# A nanobody interface with the YjcQ protein of Fusobacteriales

Target, the YjcQ protein: MSLDTTIFRILKAIDVAYEENNFNFDETLNLKKLGISERRLILMLEQLKEKNYITGISTITSISGHIHIGINNPRLTLEGMDFLENNTTMKKAYKMLKEAKEWVPGM

Starting binder, a 116-residue nanobody (VHH): EVQLVESGGGLVQPGRSLTLSCAASGFTFILFLMGWYRQAPGKQRELVAAIFDEDTEYADSVKGRFTISRDNAKNSIYLQMNSLRPEDTALYYCAARDIDTGQSYWGQGTQVTVSS

Folding the sequences together gives this model.
């Protein structure tokens, strides 16, 4: 799975959960559905927060090495929304939608 | 395993309404282009309506009469069909297309028959 697709999935999942007011870390950012390790997910969340694409999620590594997740109404920033809209996977999706009339099943 | 199960088809009189439902399982629903296609006897399967995110597309023949919607919590899409006409008679299929790979998945179809 490409990095671009993984970022798209994370941002979209957060945005949908915010709109539905039903964010649950393990369900919304499900490791099996994303196809990544927990270590990879934490890294990506840290990077997305550093880039100011998401807010309301924090990751803290304790002295013992345990990772703690702080949740305070997770959501996209304006920068994150703009990134999601310009994401290559998102562009593919809208192209597929616009061309749906011409798509022949079985192809 | 990806599964799509349609329901709600039936026999109705012209001018009446039906709602089709499609329950999906086995995939991350929000990452798929979802849609309804239909096939009348002797014809190719054609798009009725498609939805991704908040955006929709409709066949010209149903625009203004049919509405596609989605419920992410139930992993379902719906097709509200109003002002039904005899030419809407077809087997209606729920479809899902993986945005990343383009792979398509299909339900078994539900029959809609519009007849006096």

The site is mostly helical, joining an N-terminal stretch of the target, around T5 to A13, with a C-terminal stretch from T89 to K101 and the loop bearing W103 and P105. The binder's three variable loops (CDRs) lie across the helices, while its framework and part of CDR3 cover the loop.

All structures and binding effects described here come from a prediction model, not from laboratory measurement. Numbering is sequential along each chain rather than by an antibody scheme, and residues belong to the binder unless assigned to the target. Each mutant is built from and compared with the incumbent, the best design so far.

## The CDR3 tip and CDR1

Under D100N, predicted binding to the target is worse. In the starting design, D100 of CDR3 rests against target T5 and hydrogen-bonds to it, and also makes a backbone hydrogen bond with target K92. The mutant cannot be placed reliably, so its contacts are unknown. Asparagine has nearly the shape of aspartate, which suggests that the negative charge matters.

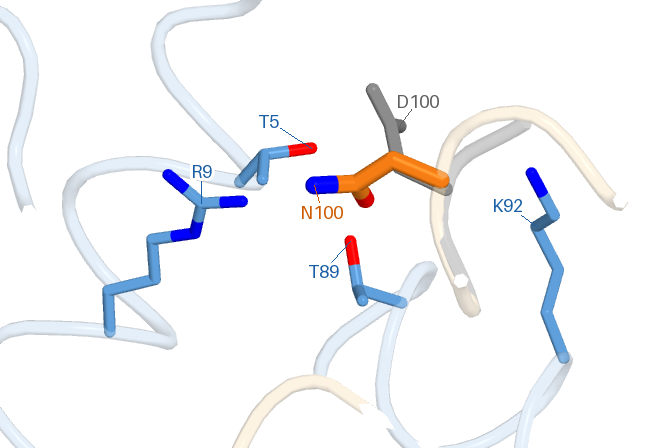
D100N is laid onto the earlier design's pose, with the old side chain in gray, the new one in orange and target T5, R9, T89 and K92 in blue. The close-ups each come from a single predicted structure, whose polar contacts are dashed; only those that persist from model to model count as bonds in the text.

The main point about D100E is that it leaves the modelled interaction about the same. Glutamate keeps the packing and hydrogen bond at target T5 but lacks the backbone bond to target K92. Elsewhere, I30 parts from target K12 and F52 from target M90. Retaining an acid appears more important than its exact length. The starting design remains the incumbent.

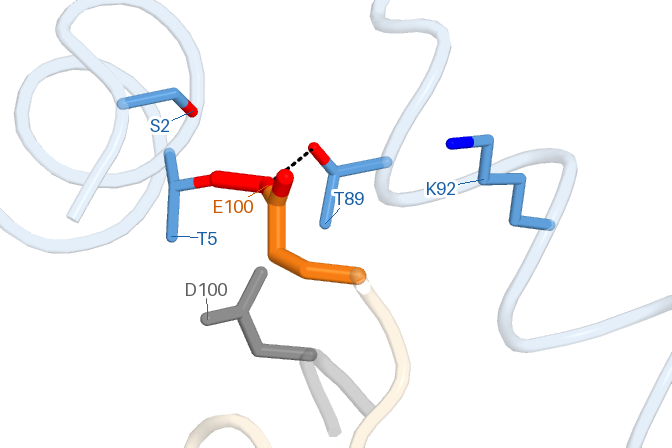
D100E is shown with target S2, T5, T89 and K92.

Taken as a pair, L33V and Q103E are expected to give binding about as tight as the incumbent's. L33 of CDR1 lies against target M96 and L97, and valine keeps these hydrophobic partners while adding target A93. Position 103 in CDR3 makes no consistent contact as either glutamine or glutamate. Neither mutation is carried forward.

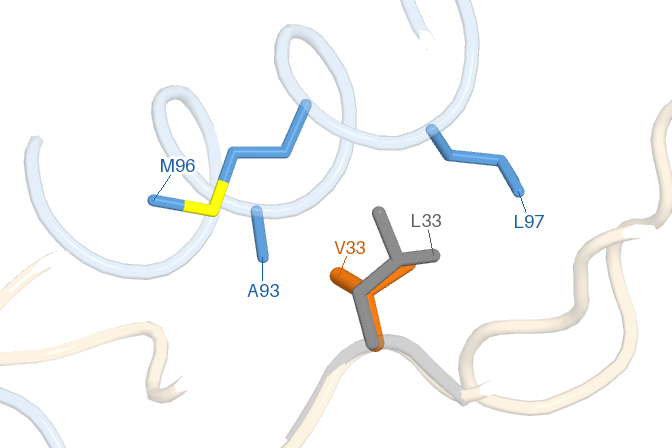
L33V is shown with target A93, M96 and L97, with the old binder laid onto the new pose.

Grafting L31F onto the incumbent greatly improves its predicted grip on the target. L31 of CDR1 sits against target F8 and R9. Phenylalanine retains both and reaches target L34, while D53 gains packing against target Y94. The larger ring probably fills a hydrophobic space that leucine only partly occupies. This mutant becomes the incumbent.

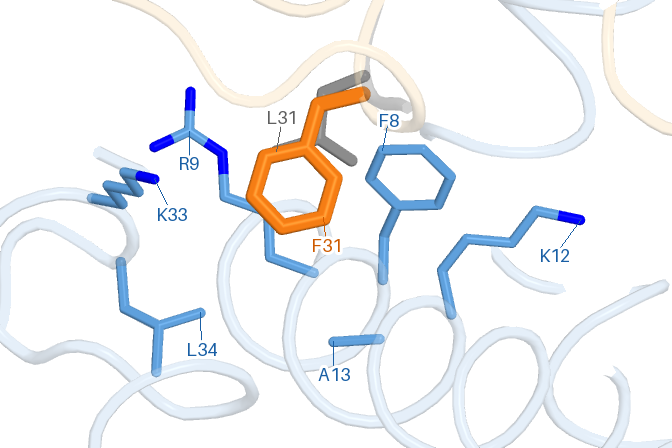
L31F is shown among target F8, R9, K12, A13, K33 and L34.

In silico, the I30T mutant's affinity declines relative to the incumbent. I30 leans on target K12 and V16, whereas threonine meets only the valine. A smaller, more polar side chain plausibly covers this helical surface less well, and isoleucine stays.

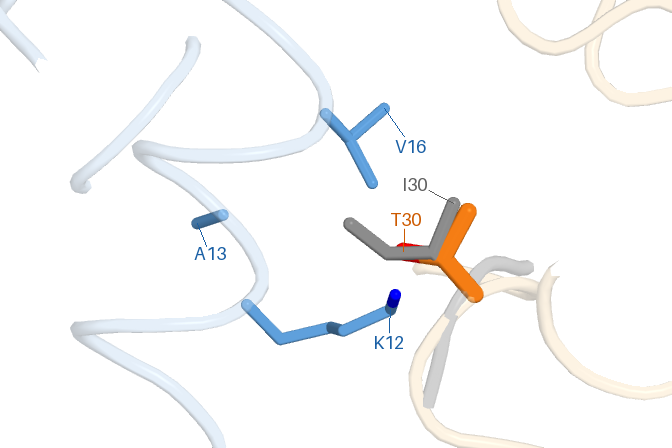
I30T is shown beside target K12, A13 and V16.

## The CDRs across the helical face

For F52N with D53E, the prediction is sharply reduced binding. In CDR2, F52 nestles among target F8, M90, A93 and Y94. Its neighbour D53 forms a salt bridge with target K12, and both packs against and hydrogen-bonds to target Y94. The mutant has no dependable bound structure. Removing the ring could empty a hydrophobic pocket, and lengthening the acid could misalign its polar bonds, but these effects cannot be separated. Both mutations are discarded.

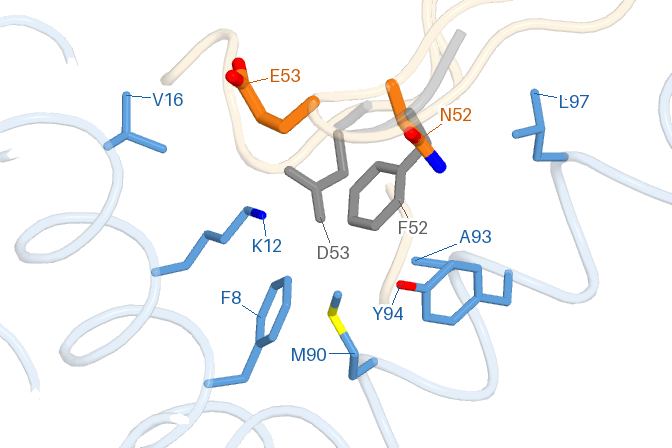
F52N and D53E are shown with target F8, K12, M90, A93 and Y94.

Under T56R and D100Q together, computed binding is far worse. T56 only grazes target L97, while D100 hydrogen-bonds to target T5 and, through backbone, to target K92. How the mutant docks is uncertain. The result fits the charge preference suggested by D100N and D100E, although an added arginine near this lysine-rich surface may also contribute. The incumbent stands.

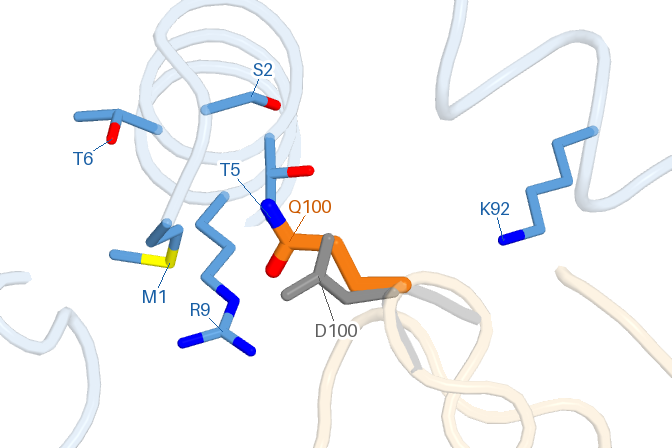
D100Q is laid onto the earlier design's pose near target M1, S2, T5, T6, R9 and K92.

The main point about L33V, now alone and alongside F31, is that it leaves the predicted interaction essentially unchanged. Valine again adds target A93 to leucine's contacts with target M96 and L97. Framework N72 also meets target E20, and I99 meets target F8 and K92. These extra contacts bring no clear benefit, so either aliphatic residue seems adequate, and L33 is retained.

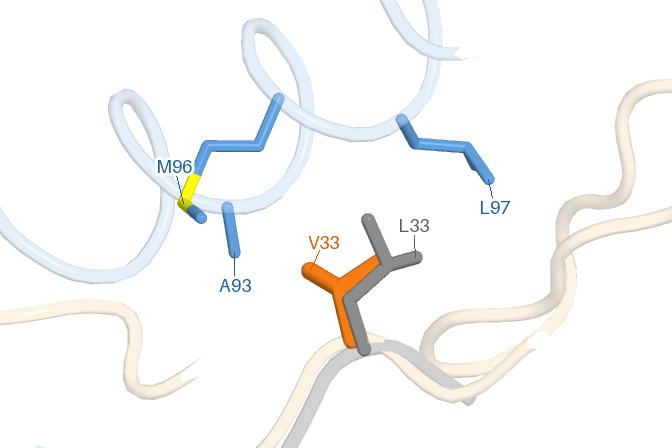
L33V is shown against target A93, M96 and L97.

## The rim of the site

Taken alone, the T28S mutant is expected to bind more tightly than the incumbent. This CDR1 position only brushes target K33, before and after the loss of a methyl group. Elsewhere, N72 gains packing against target E20 and I99 against target K92, but the same gains accompany L33V without benefit. The contacts therefore do not explain the improvement. T28S joins L31F in the incumbent.

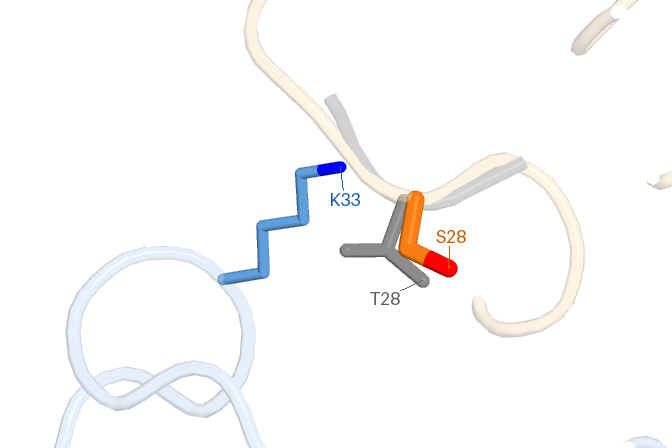
T28S is shown near target K33.

Introducing Y58L into the incumbent leaves its modelled grip about the same. Y58 of CDR2 makes marginal contact with target K101, and leucine forms a backbone hydrogen bond to that residue. Such a bond requires no particular side chain, which may explain the tolerance. The mutation is not adopted.

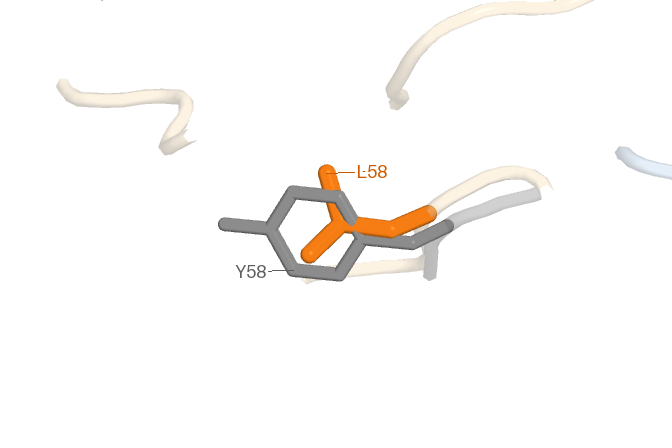
Y58L is shown with no target residue close enough to be drawn.

In silico, the I30F mutant's affinity is on par with the incumbent's. Isoleucine contacts target K12 and V16, whereas the ring covers target A13 and V16. In the framework, N72 loses its packing and hydrogen bond with target E20, which instead forms a backbone bond with binder A73. Read alongside I30T, this suggests that hydrophobic bulk matters more here than contact with target K12 itself. I30 stays.

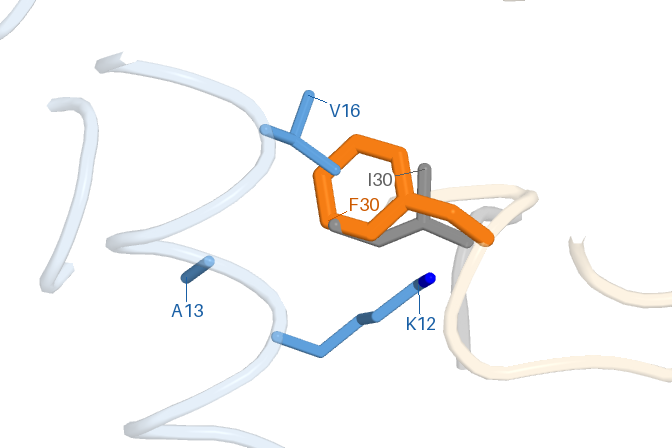
I30F is shown beside target K12, A13 and V16.

## Aspartates of CDR3 and CDR2

For D98K, the prediction is reduced binding. D98 of CDR3 lightly touches target R9 and M96. Lysine keeps only the faint contact with the methionine, and D100 loses its hydrogen bond to target T5. A positive charge near target R9 may be repelled and unsettle the loop. The aspartate is retained.

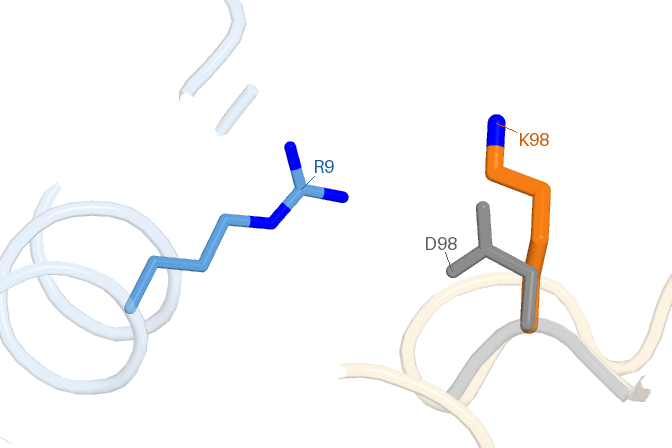
D98K is shown near target R9.

Under D53F, predicted binding is far worse. Phenylalanine lies against target K12 and M90, but gives up the aspartate's salt bridge to target K12 and its hydrogen bond and packing with target Y94. Nonpolar contact apparently cannot compensate for a carboxylate that satisfies both polar partners. The incumbent is unchanged.

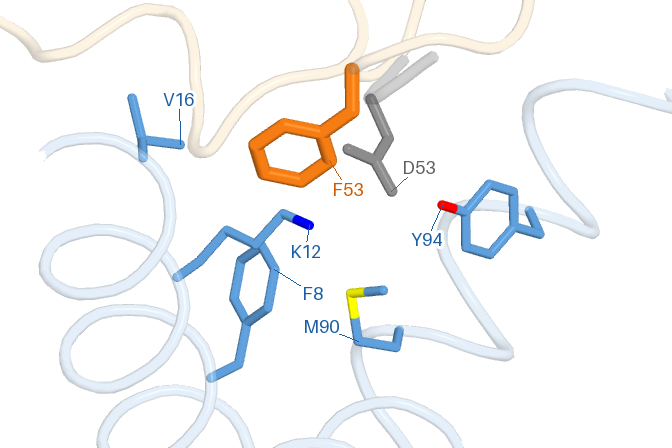
D53F is shown among target F8, K12, V16, M90 and Y94.

The main point about D55A with T56Q is that the pair strengthens the computed interaction. Alanine rests on target Y94 as aspartate does, and glutamine, like threonine, only skims target L97. The contacts offer no clear explanation. Alanine may avoid the cost of partly burying an unpaired charge, but neither mutation is tested alone, so neither can take the credit. Both enter the incumbent.

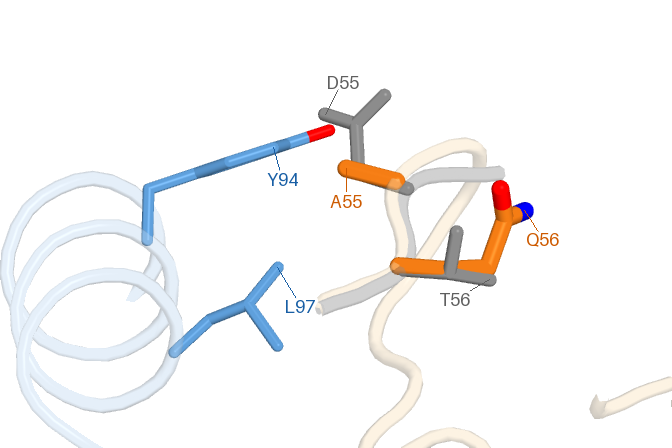
D55A and T56Q are shown with target Y94 and L97.

## The central patch and the CDR2 flank

Taken alone, the F31A mutant is expected to bind far less tightly than the incumbent. F31 now spans target F8, R9, A13 and L34, of which alanine reaches only the arginine. D100 also loses a hydrogen bond to target S2. The progression from alanine through leucine to phenylalanine supports the idea that this pocket rewards being filled. F31 is kept.

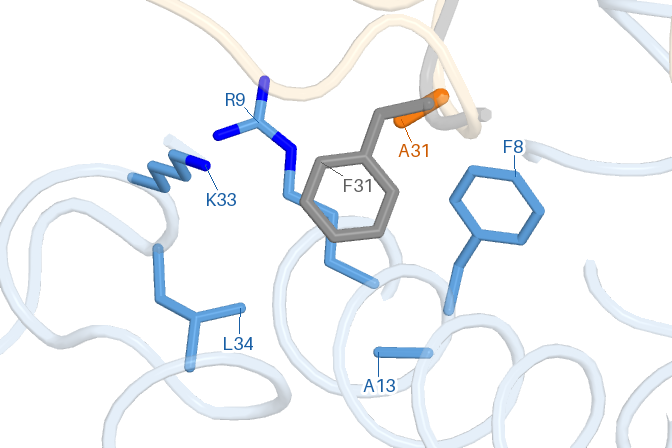
F31A is shown among target F8, R9, A13, K33 and L34.

Grafting A59T onto the incumbent leaves its predicted grip essentially unchanged. Both residues make only glancing contact with target K101, so the added hydroxyl and methyl groups probably have little to engage. The mutation is not carried forward.

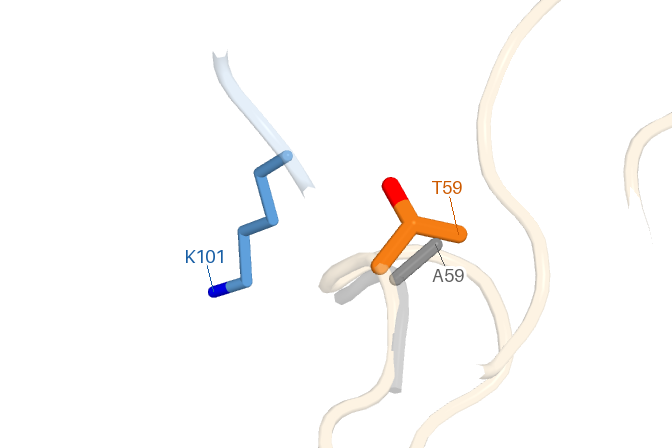
A59T is shown near target K101.

In silico, the affinity of the mutant combining D53Y and I99T falls far below the incumbent's. Tyrosine lies against target K12 and M90 and hydrogen-bonds to target D15, but the salt bridge to target K12 and the contacts with target Y94 disappear. In CDR3, threonine keeps isoleucine's contacts with target A93 and M96 while losing target T89 and K92, including a backbone bond to the latter. Elsewhere, F31 gains contact with target K12, and D100 loses its bond to target S2. The resemblance to D53F suggests that losing the aspartate could account for much of the decline, leaving the share of I99T unknown. Neither mutation is kept.

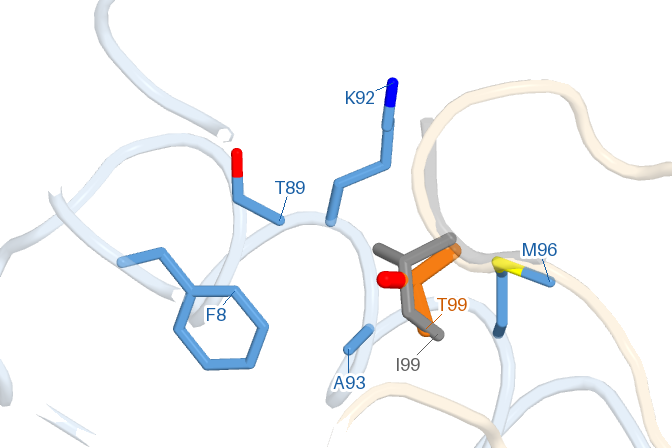
I99T is shown with target F8, T89, K92, A93 and M96.

## The whole interface

The best design carries T28S, L31F, D55A and T56Q. It is predicted to bind far better than the starting nanobody, and its interface is modelled with confidence.

Final sequence: EVQLVESGGGLVQPGRSLTLSCAASGFSFIFFLMGWYRQAPGKQRELVAAIFDEAQEYADSVKGRFTISRDNAKNSIYLQMNSLRPEDTALYYCAARDIDTGQSYWGQGTQVTVSS

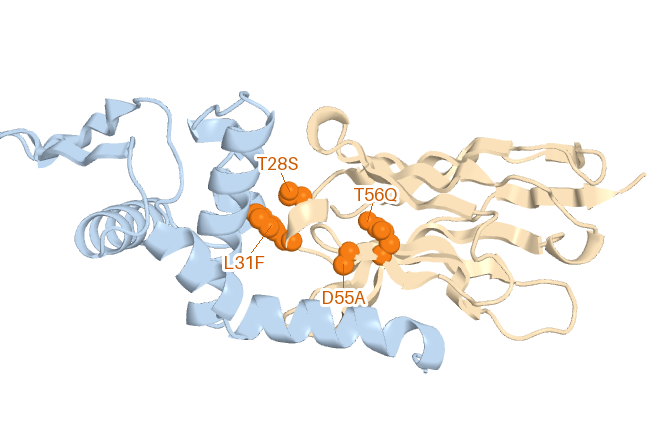
The final complex is shown with the target in pale blue, the binder in pale orange and the side chains that differ from the start as orange spheres.

The predictions favor a binder that fills the target's hydrophobic patches and places acids beside its basic and polar groups. Position 31 does best with a large aromatic ring reaching from target F8 to target L34. Position 53 favors aspartate, paired with target K12 and Y94. Position 100 accepts either acid near target T5, and position 98 favors aspartate over lysine, forming a salt bridge with target R9 in the final model. Position 30 suits isoleucine or phenylalanine, and position 33 leucine or valine.

F52 and I99 supply central hydrophobic packing, although neither is mutated alone. Framework Y37, R45 and W106 cover the target's C-terminal loop and remain untested. At the rim, the predictions favor S28 and the A55 and Q56 pair for unclear reasons, and tolerate the changes tried at positions 58 and 59. They argue against shrinking position 30 or 31, replacing D53 with an aromatic residue, neutralizing position 100, and reversing the charge at position 98.